# Side-chain edits in a minibinder for a phasin domain-containing protein

Target, a phasin domain-containing protein from Gammaproteobacteria: MLHSNILRCTINLFGEFDMTNINIEEMNENMNKIGQSAYSAAKALYTMNTNAVEQLFDQQIAMATLGMETMTSQIQLLSSAKGYQAIVDGQADIVSDLSSKTQGIARNTFDILNETKEDATAWAEDVAKEAADNNPMVKAA

Starting design, a 65-residue minibinder: SGPLLLVNEINREVIEDLKEKIEEAEEDEDEDEEEDEAEAAAEKAVVAILEAAVEANEEVIEAAA

A model of the two together, with the target as the first chain:
């Protein structure tokens, strides 16, 4: 009957190898937990950053679309308006619409950045707390 | 500048906030030294992750330019 794990543990004069083996297993378990926590933290940060980039890209697309629509409206105004006053009135309407929609895009962009900072700050606090709770110095006592 | 630049600026702000916390913790050495050391070490690990992410993002920005 072979107890290879027990036999390896006891060959090293019991207490020394058993204590060394137990310490090594405890250290390995702590290293695995730290490695899993670090990977999970990096993955969460990456996901958070990617989600923010996607939302900001959507705002960039919205701004480009607004720019094209505005240029189209200006061309239509100049090609169909009769007289200087009609051009002035039409241009005022175009600028007002552009201003309103640009403010909406700016607000959305500001909200995305603020939410990203709040999420990254909460992430940093959670990761630091988890790392401190898994500190081998505290657990080894 | 592009969306990734803006997100990287957020990451840098969080890094700076954490570095300020680490400096404050290290200045109060005479109070709760063991707890302060553990917290500072944990916060330095977080800074390392964020700095790696900022550098990776900068490489992507440069490759896209």
């Amino acid at each position: 009957m072979l107890h290879s794990n027990i036999l390896r543990c006891t060959i090293n004069l019991f207490g020394e190898f058993d204590m060394t083996n137990i310490n090594i297993e405890e250290m390995n378990e702590n290293m695995n937990k730290i490695g899993q926590s670090a990977y999970s933290a990096a993955k969460a940060l990456y996901t958070m950053n990617t989600n923010a980039v996607e939302q900001l890209f959507d705002q960039q697309i919205a701004m480009a679309t607004l720019g094209m629509e505005t240029m189209t409206s200006q061309i239509q105004l100049l090609s169909s308006a009769k007289g200087y006053q009609a051009i002035v009135d039409g241009q005022a309407d175009i600028v007002s619409d552009l201003s309103s929609k640009t403010q909406g895009i700016a607000r959305n962009t500001f909200d995305i950045l603020n939410e990203t900072k709040e999420d990254a700050t909460a992430w940093a606090e959670d990761v630091a707390k988890e790392a401190a709770d898994n500190n081998p110095m505290v657990k080894a006592a | 500048s592009g969306p990734l630049l803006l997100v990287n600026e957020i990451n840098r702000e969080v890094i700076e906030d954490l570095k300020e916390k680490i400096e404050e913790a290290e200045e109060d050495e005479d109070e709760d030294e063991e707890e302060d050391e553990a917290e500072a070490a944990a916060e330095k690990a977080v800074v390392a992750i964020l700095e790696a992410a900022v550098e990776a993002n900068e490489e992507v920005i440069e490759a896209a330019a």

The site lay on the target's helices and took in two stretches, roughly A38 to Q60 and T109 to A132. The binder's first helix ran from target V53, L56 and F57 past N49 to L113, T116 and K117. Its second helix lay against target A42, L45 and the segment from W123 to A132.

All structures and binding effects here were computed, and none was measured experimentally. Each variant was made from, and compared with, the best design so far, called the incumbent.

## D to G at position 17

Changing D to G at position 17 of the binder sent computed binding sharply down. D17, in the first helix, had formed a salt bridge with target K117, and the variant had no reliable docked structure. Glycine removes the charge and also favors helices poorly, so either effect could have contributed.

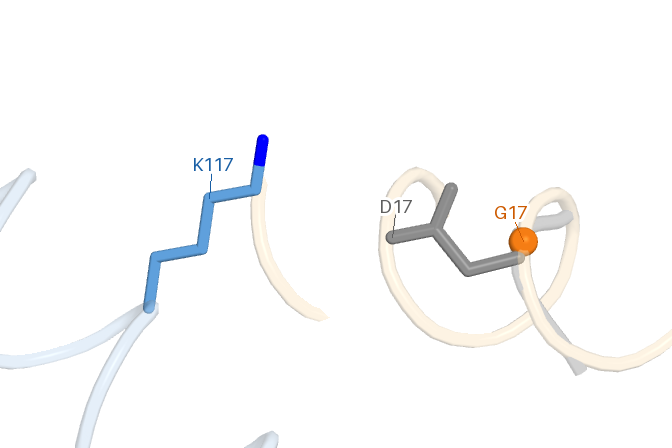
D to G at position 17 near target K117, with the old side chain gray, the new one orange and target residues blue. Each close-up shows one of several predicted models, with close polar atoms joined by dashes; the text counts only contacts that most of the models share.

## A to K at position 42

The edit of A to K at position 42, in the second helix, was expected to hurt binding. Binder A42 had rested against target A128, A131 and A132, whereas lysine reached only A128 and A132. A long, charged side chain probably suited this patch of small nonpolar residues poorly.

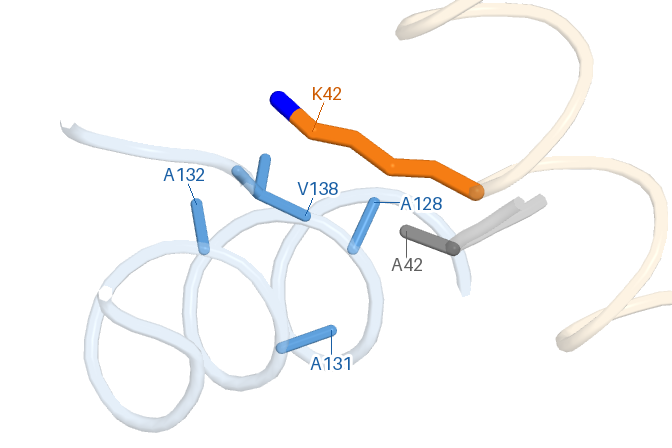
A to K at position 42, with target A128, A131, A132 and V138.

## P to A at position 3

With P to A at position 3, the modelled interaction became much weaker. The proline at the start of the first helix had nestled against target V53, L56, F57 and Q60, and the alanine variant could not be placed with confidence. The ring likely supplied both nonpolar surface and a rigid helix start.

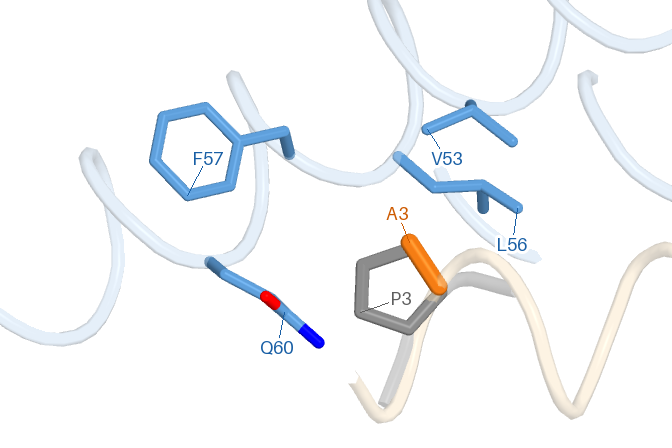
P to A at position 3, with target V53, L56, F57 and Q60.

## I to F at position 10

The variant carrying I to F at position 10 was far inferior by the score. Binder I10 had sat against target L113, T116 and the side chain of K117. No dependable binding mode emerged with phenylalanine, which suggested that a rigid aromatic ring was too bulky for this space.

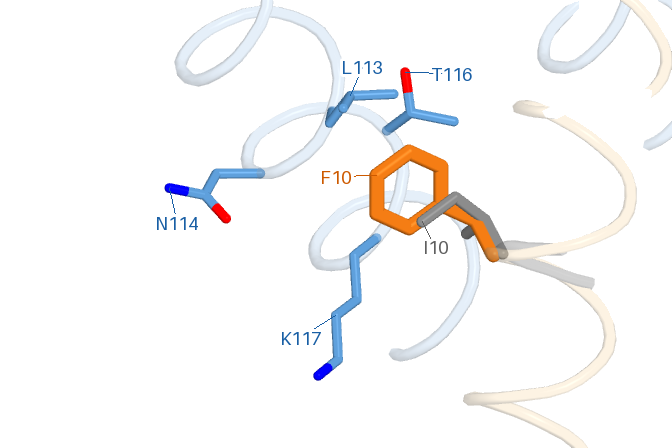
I to F at position 10, with target L113, N114, T116 and K117.

## I to V at position 10

Computed binding went up with I to V at position 10. Valine, one carbon shorter, kept the contacts with target L113, T116 and K117, although binder L6 lost its contact with target L56. The smaller branched side chain may have let the helix settle more comfortably. This variant became the incumbent.

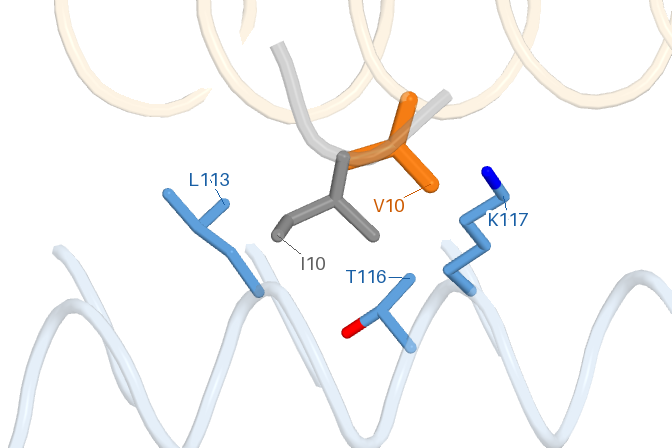
I to V at position 10, with target L113, T116 and K117.

## E to L at position 59

Substituting E to L at position 59 was expected to hurt binding severely. Binder E59, late in the second helix, had made no consistent contact with the target, yet the leucine variant's placement was uncertain. The contacts did not explain the loss.

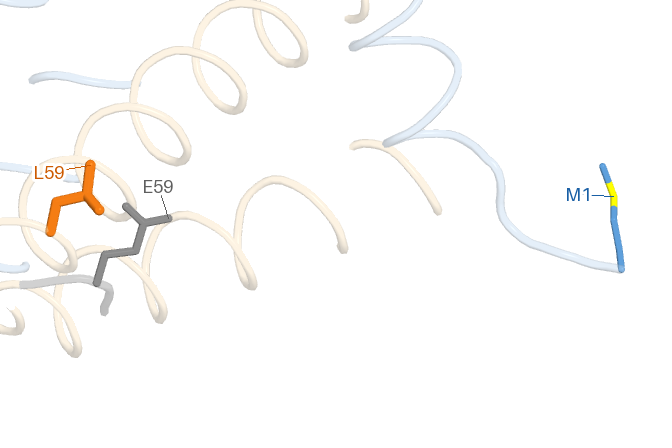
E to L at position 59, with target M1.

## A to G at position 48

After A to G at position 48, the modelled interaction was essentially unchanged. Neither residue at this second-helix position touched the target consistently, so the lost methyl group apparently mattered little. The incumbent was retained.

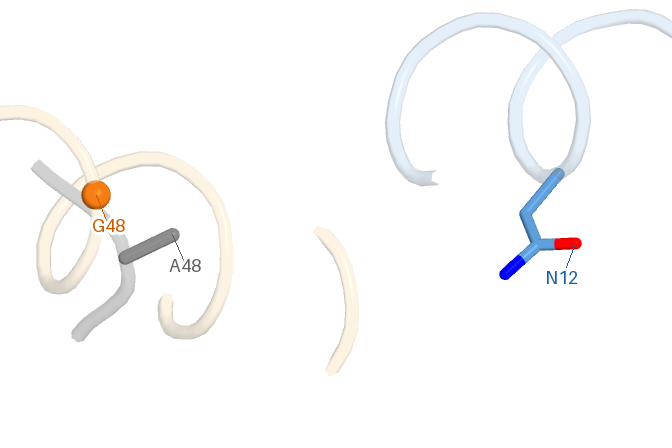
A to G at position 48, with target N12.

## A to G at position 42

A to G at position 42 made the modelled interaction stronger. In the incumbent, binder A42 had pressed against target A128 and A132, while glycine only grazed A128 and A131. Together with the lysine result, this suggested that the helices passed close here and that room mattered more than side-chain contact. G42 joined V10 in the incumbent.

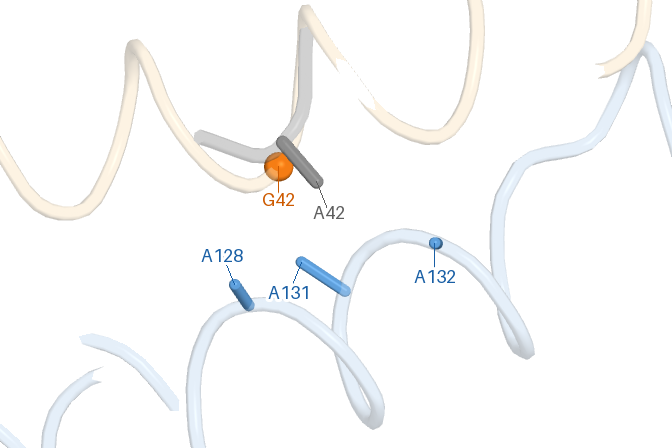
A to G at position 42, with target A128, A131 and A132.

## V to Y at position 10

For V to Y at position 10, computed binding went down. The binder adopted a different pose, in which tyrosine met target Q91, A92 and V95 instead of L113, T116 and K117. As with phenylalanine, the original site seemed unable to accommodate an aromatic ring.

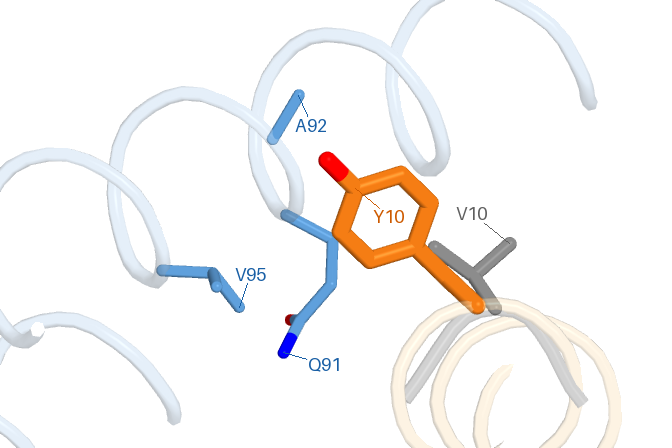
V to Y at position 10, with the old binder superposed on the new pose and target Q91, A92 and V95 drawn.

## I to F at position 49

Introducing I to F at position 49 weakened the modelled interaction greatly. Binder I49, in the second helix, had fitted against target A42 and W123. The variant docked differently, with phenylalanine on target G67 and L98, perhaps because the ring did not fit beside W123.

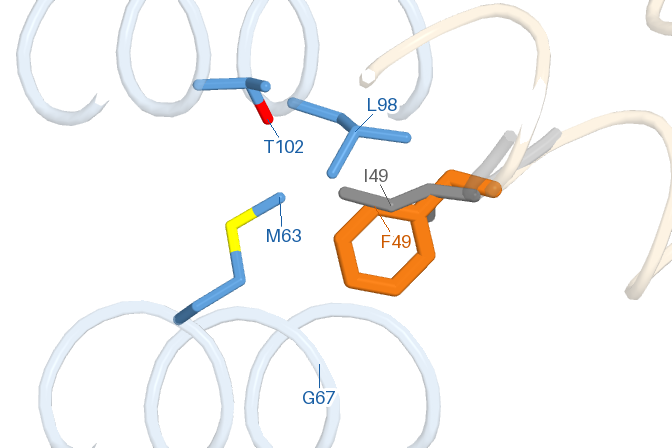
I to F at position 49, with the old binder superposed on the new pose and target M63, G67, L98 and T102 drawn.

## I to W at position 49

I to W at position 49 left computed binding about level. The pose again changed, with tryptophan lying on target M63 and L98 rather than A42 and W123. Neither aromatic residue preserved the original arrangement, but the larger ring may have found enough nonpolar surface elsewhere to compensate. The incumbent kept I49.

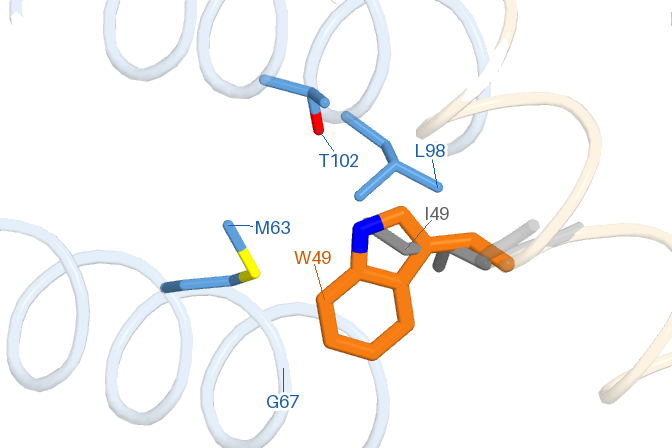
I to W at position 49, with the old binder superposed on the new pose and target M63, G67, L98 and T102 drawn.

## A to L at position 38

By the score, A to L at position 38 was markedly inferior. Binder A38, early in the second helix, had lain against target N135, and the leucine variant yielded no trustworthy complex. One helical turn from position 42, this spot may likewise have been too tight for a large side chain.

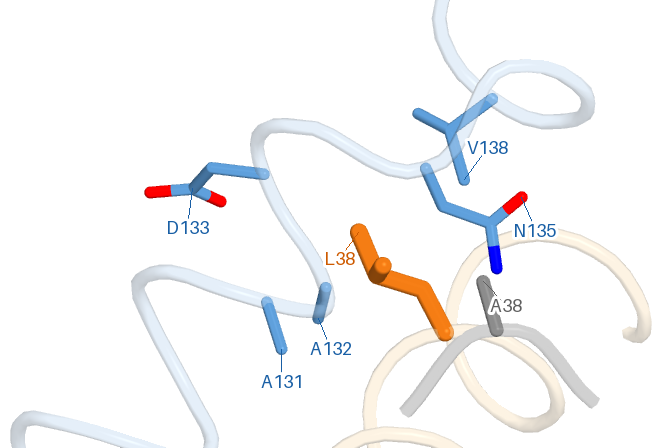
A to L at position 38, with the variant superposed on the earlier design's pose and target A131, A132, D133, N135 and V138 drawn.

## V to A at position 46

The edit of V to A at position 46 was expected neither to help nor to hurt. Binder V46 had covered target W123, A124, V127 and A128. Alanine kept all but A128, and binder A38 gained a contact with target V138, which may have offset the loss. The edit was not carried forward.

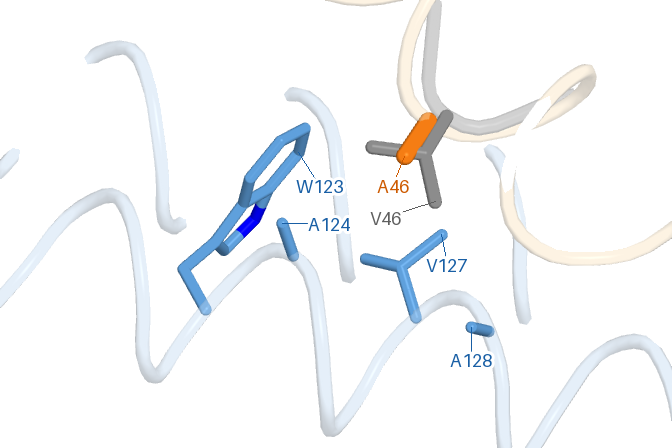
V to A at position 46, with target W123, A124, V127 and A128.

## E to M at position 34

Computed binding dropped steeply with E to M at position 34. Binder E34, in an acidic stretch of the second helix, had only brushed target M137, while methionine lay against A141 at the end of the target chain. The new nonpolar contact did not account for the decline.

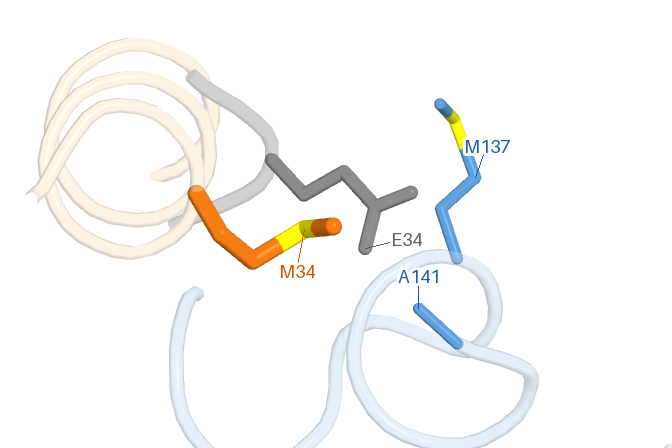
E to M at position 34, with target M137 and A141.

## V to I at position 46

The modelled interaction was far weaker after V to I at position 46. Isoleucine still met target W123, A124 and V127 but no longer A128. Alanine had lost that same contact without penalty, so crowding by the extra carbon was the likelier cause.

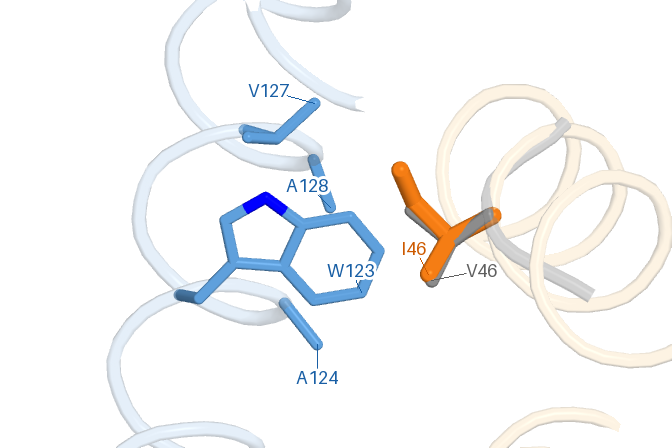
V to I at position 46, with target W123, A124, V127 and A128.

## L to Q at position 4

L to Q at position 4 was expected to hurt binding considerably. Binder L4 had been only lightly in touch with target V53. Glutamine sat more firmly against it and binder P3 gained contact with target F57, but the hydrogen bond from binder N11 to target N49 disappeared. The polar side chain may have shifted the first helix at the expense of that bond.

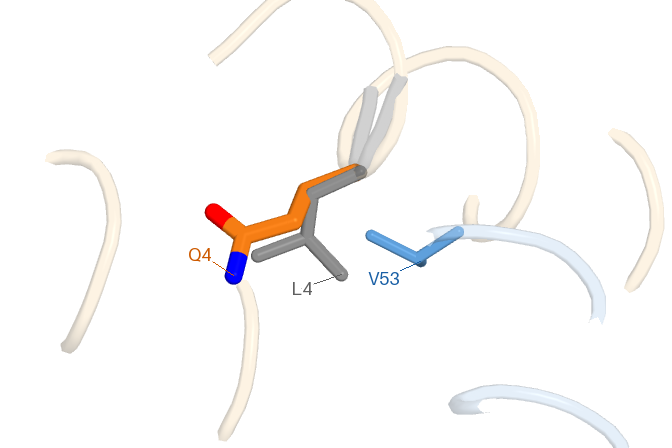
L to Q at position 4, with target V53.

## L to I at position 18

With L to I at position 18, computed binding hardly moved. Binder L18, in the first helix, had leaned on target A124, which isoleucine only skimmed. Close packing here appeared to be dispensable, and the incumbent kept leucine.

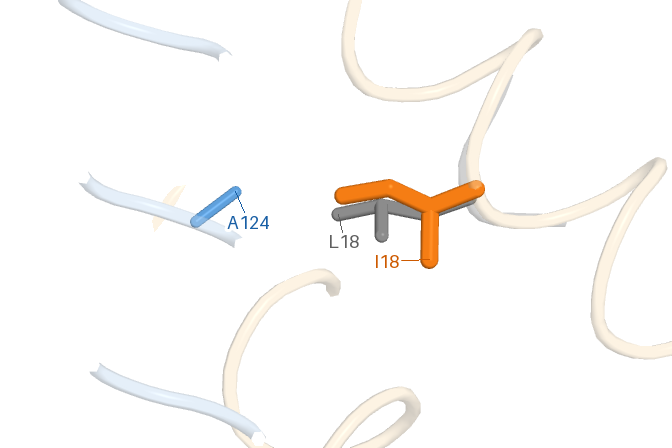
L to I at position 18, with target A124.

## E to Q at position 37

The variant with E to Q at position 37 was comparable to the incumbent by the score. Both side chains made only glancing contact with target M137, and binder P3 picked up target F57. The charge at this second-helix position seemed unimportant, and the edit was not kept.

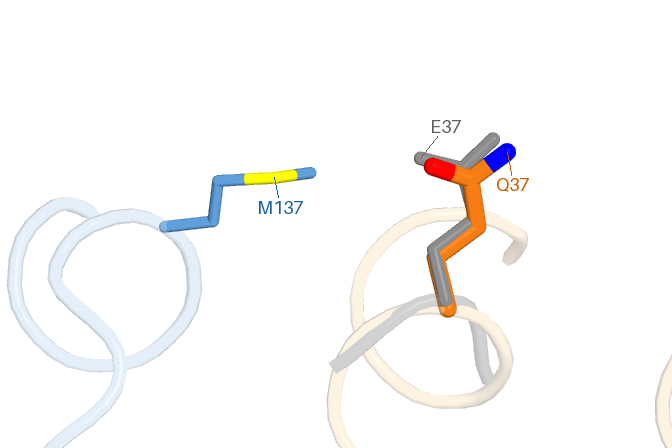
E to Q at position 37, with target M137.

## E to L at position 39

Changing E to L at position 39 strengthened the modelled interaction. Binder E39 had scarcely reached target A132, whereas leucine packed against A128. Binder A38 also gained contact with target A132, and binder N57 formed a hydrogen bond with target N49. A nonpolar side chain probably suited the alanine-rich surface better and may have helped seat the whole second helix. This variant became the incumbent.

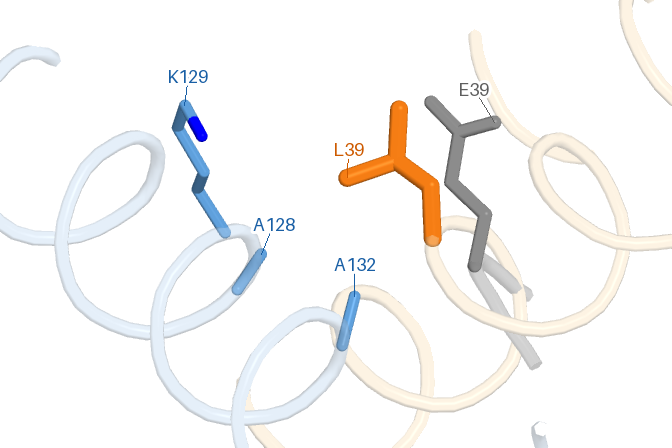
E to L at position 39, with target A128, K129 and A132.

## The final design

The best design combined I to V at position 10, A to G at position 42 and E to L at position 39. It was far superior to the start by the score, and its interface was predicted with confidence.

Final sequence: SGPLLLVNEVNREVIEDLKEKIEEAEEDEDEDEEEDEALAAGEKAVVAILEAAVEANEEVIEAAA

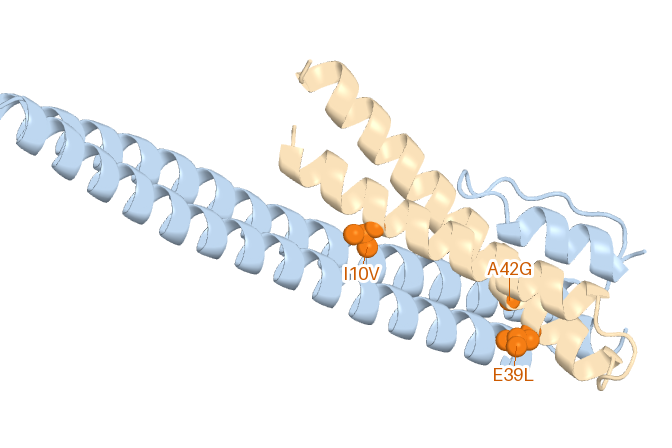
The whole final complex, with the target pale blue, the binder pale orange and the side chains that differ from the start as orange spheres.

## What the target wants from a binder

Along the first helix, the predictions favored proline at position 3 against target V53, L56, F57 and Q60, and a compact branched residue at position 10 against target L113, T116 and K117. Binder L6 and V7 added nonpolar contacts around target L56 and V53. Polar contacts anchored two target residues: K117 paired with binder E13 and D17, and N49 hydrogen-bonded with binder N11 and N57. Of these four binder residues, only D17 was edited directly.

Along the second helix, the predictions favored close approach to the target's alanine-rich surface, with glycine at position 42, alanine at 38 and leucine at 39. Position 46 accepted valine or alanine, while binder I49 and L50 flanked target W123.

The modelled results argued against added bulk at positions 10, 38, 42 and 46, and aromatic residues at 49 moved the binder without a gain. They also disfavored replacing P3 with alanine, D17 with glycine or L4 with glutamine. Swapping glutamate for a nonpolar residue was no general remedy: it was predicted to help at position 39, but to hurt badly at 34 and 59.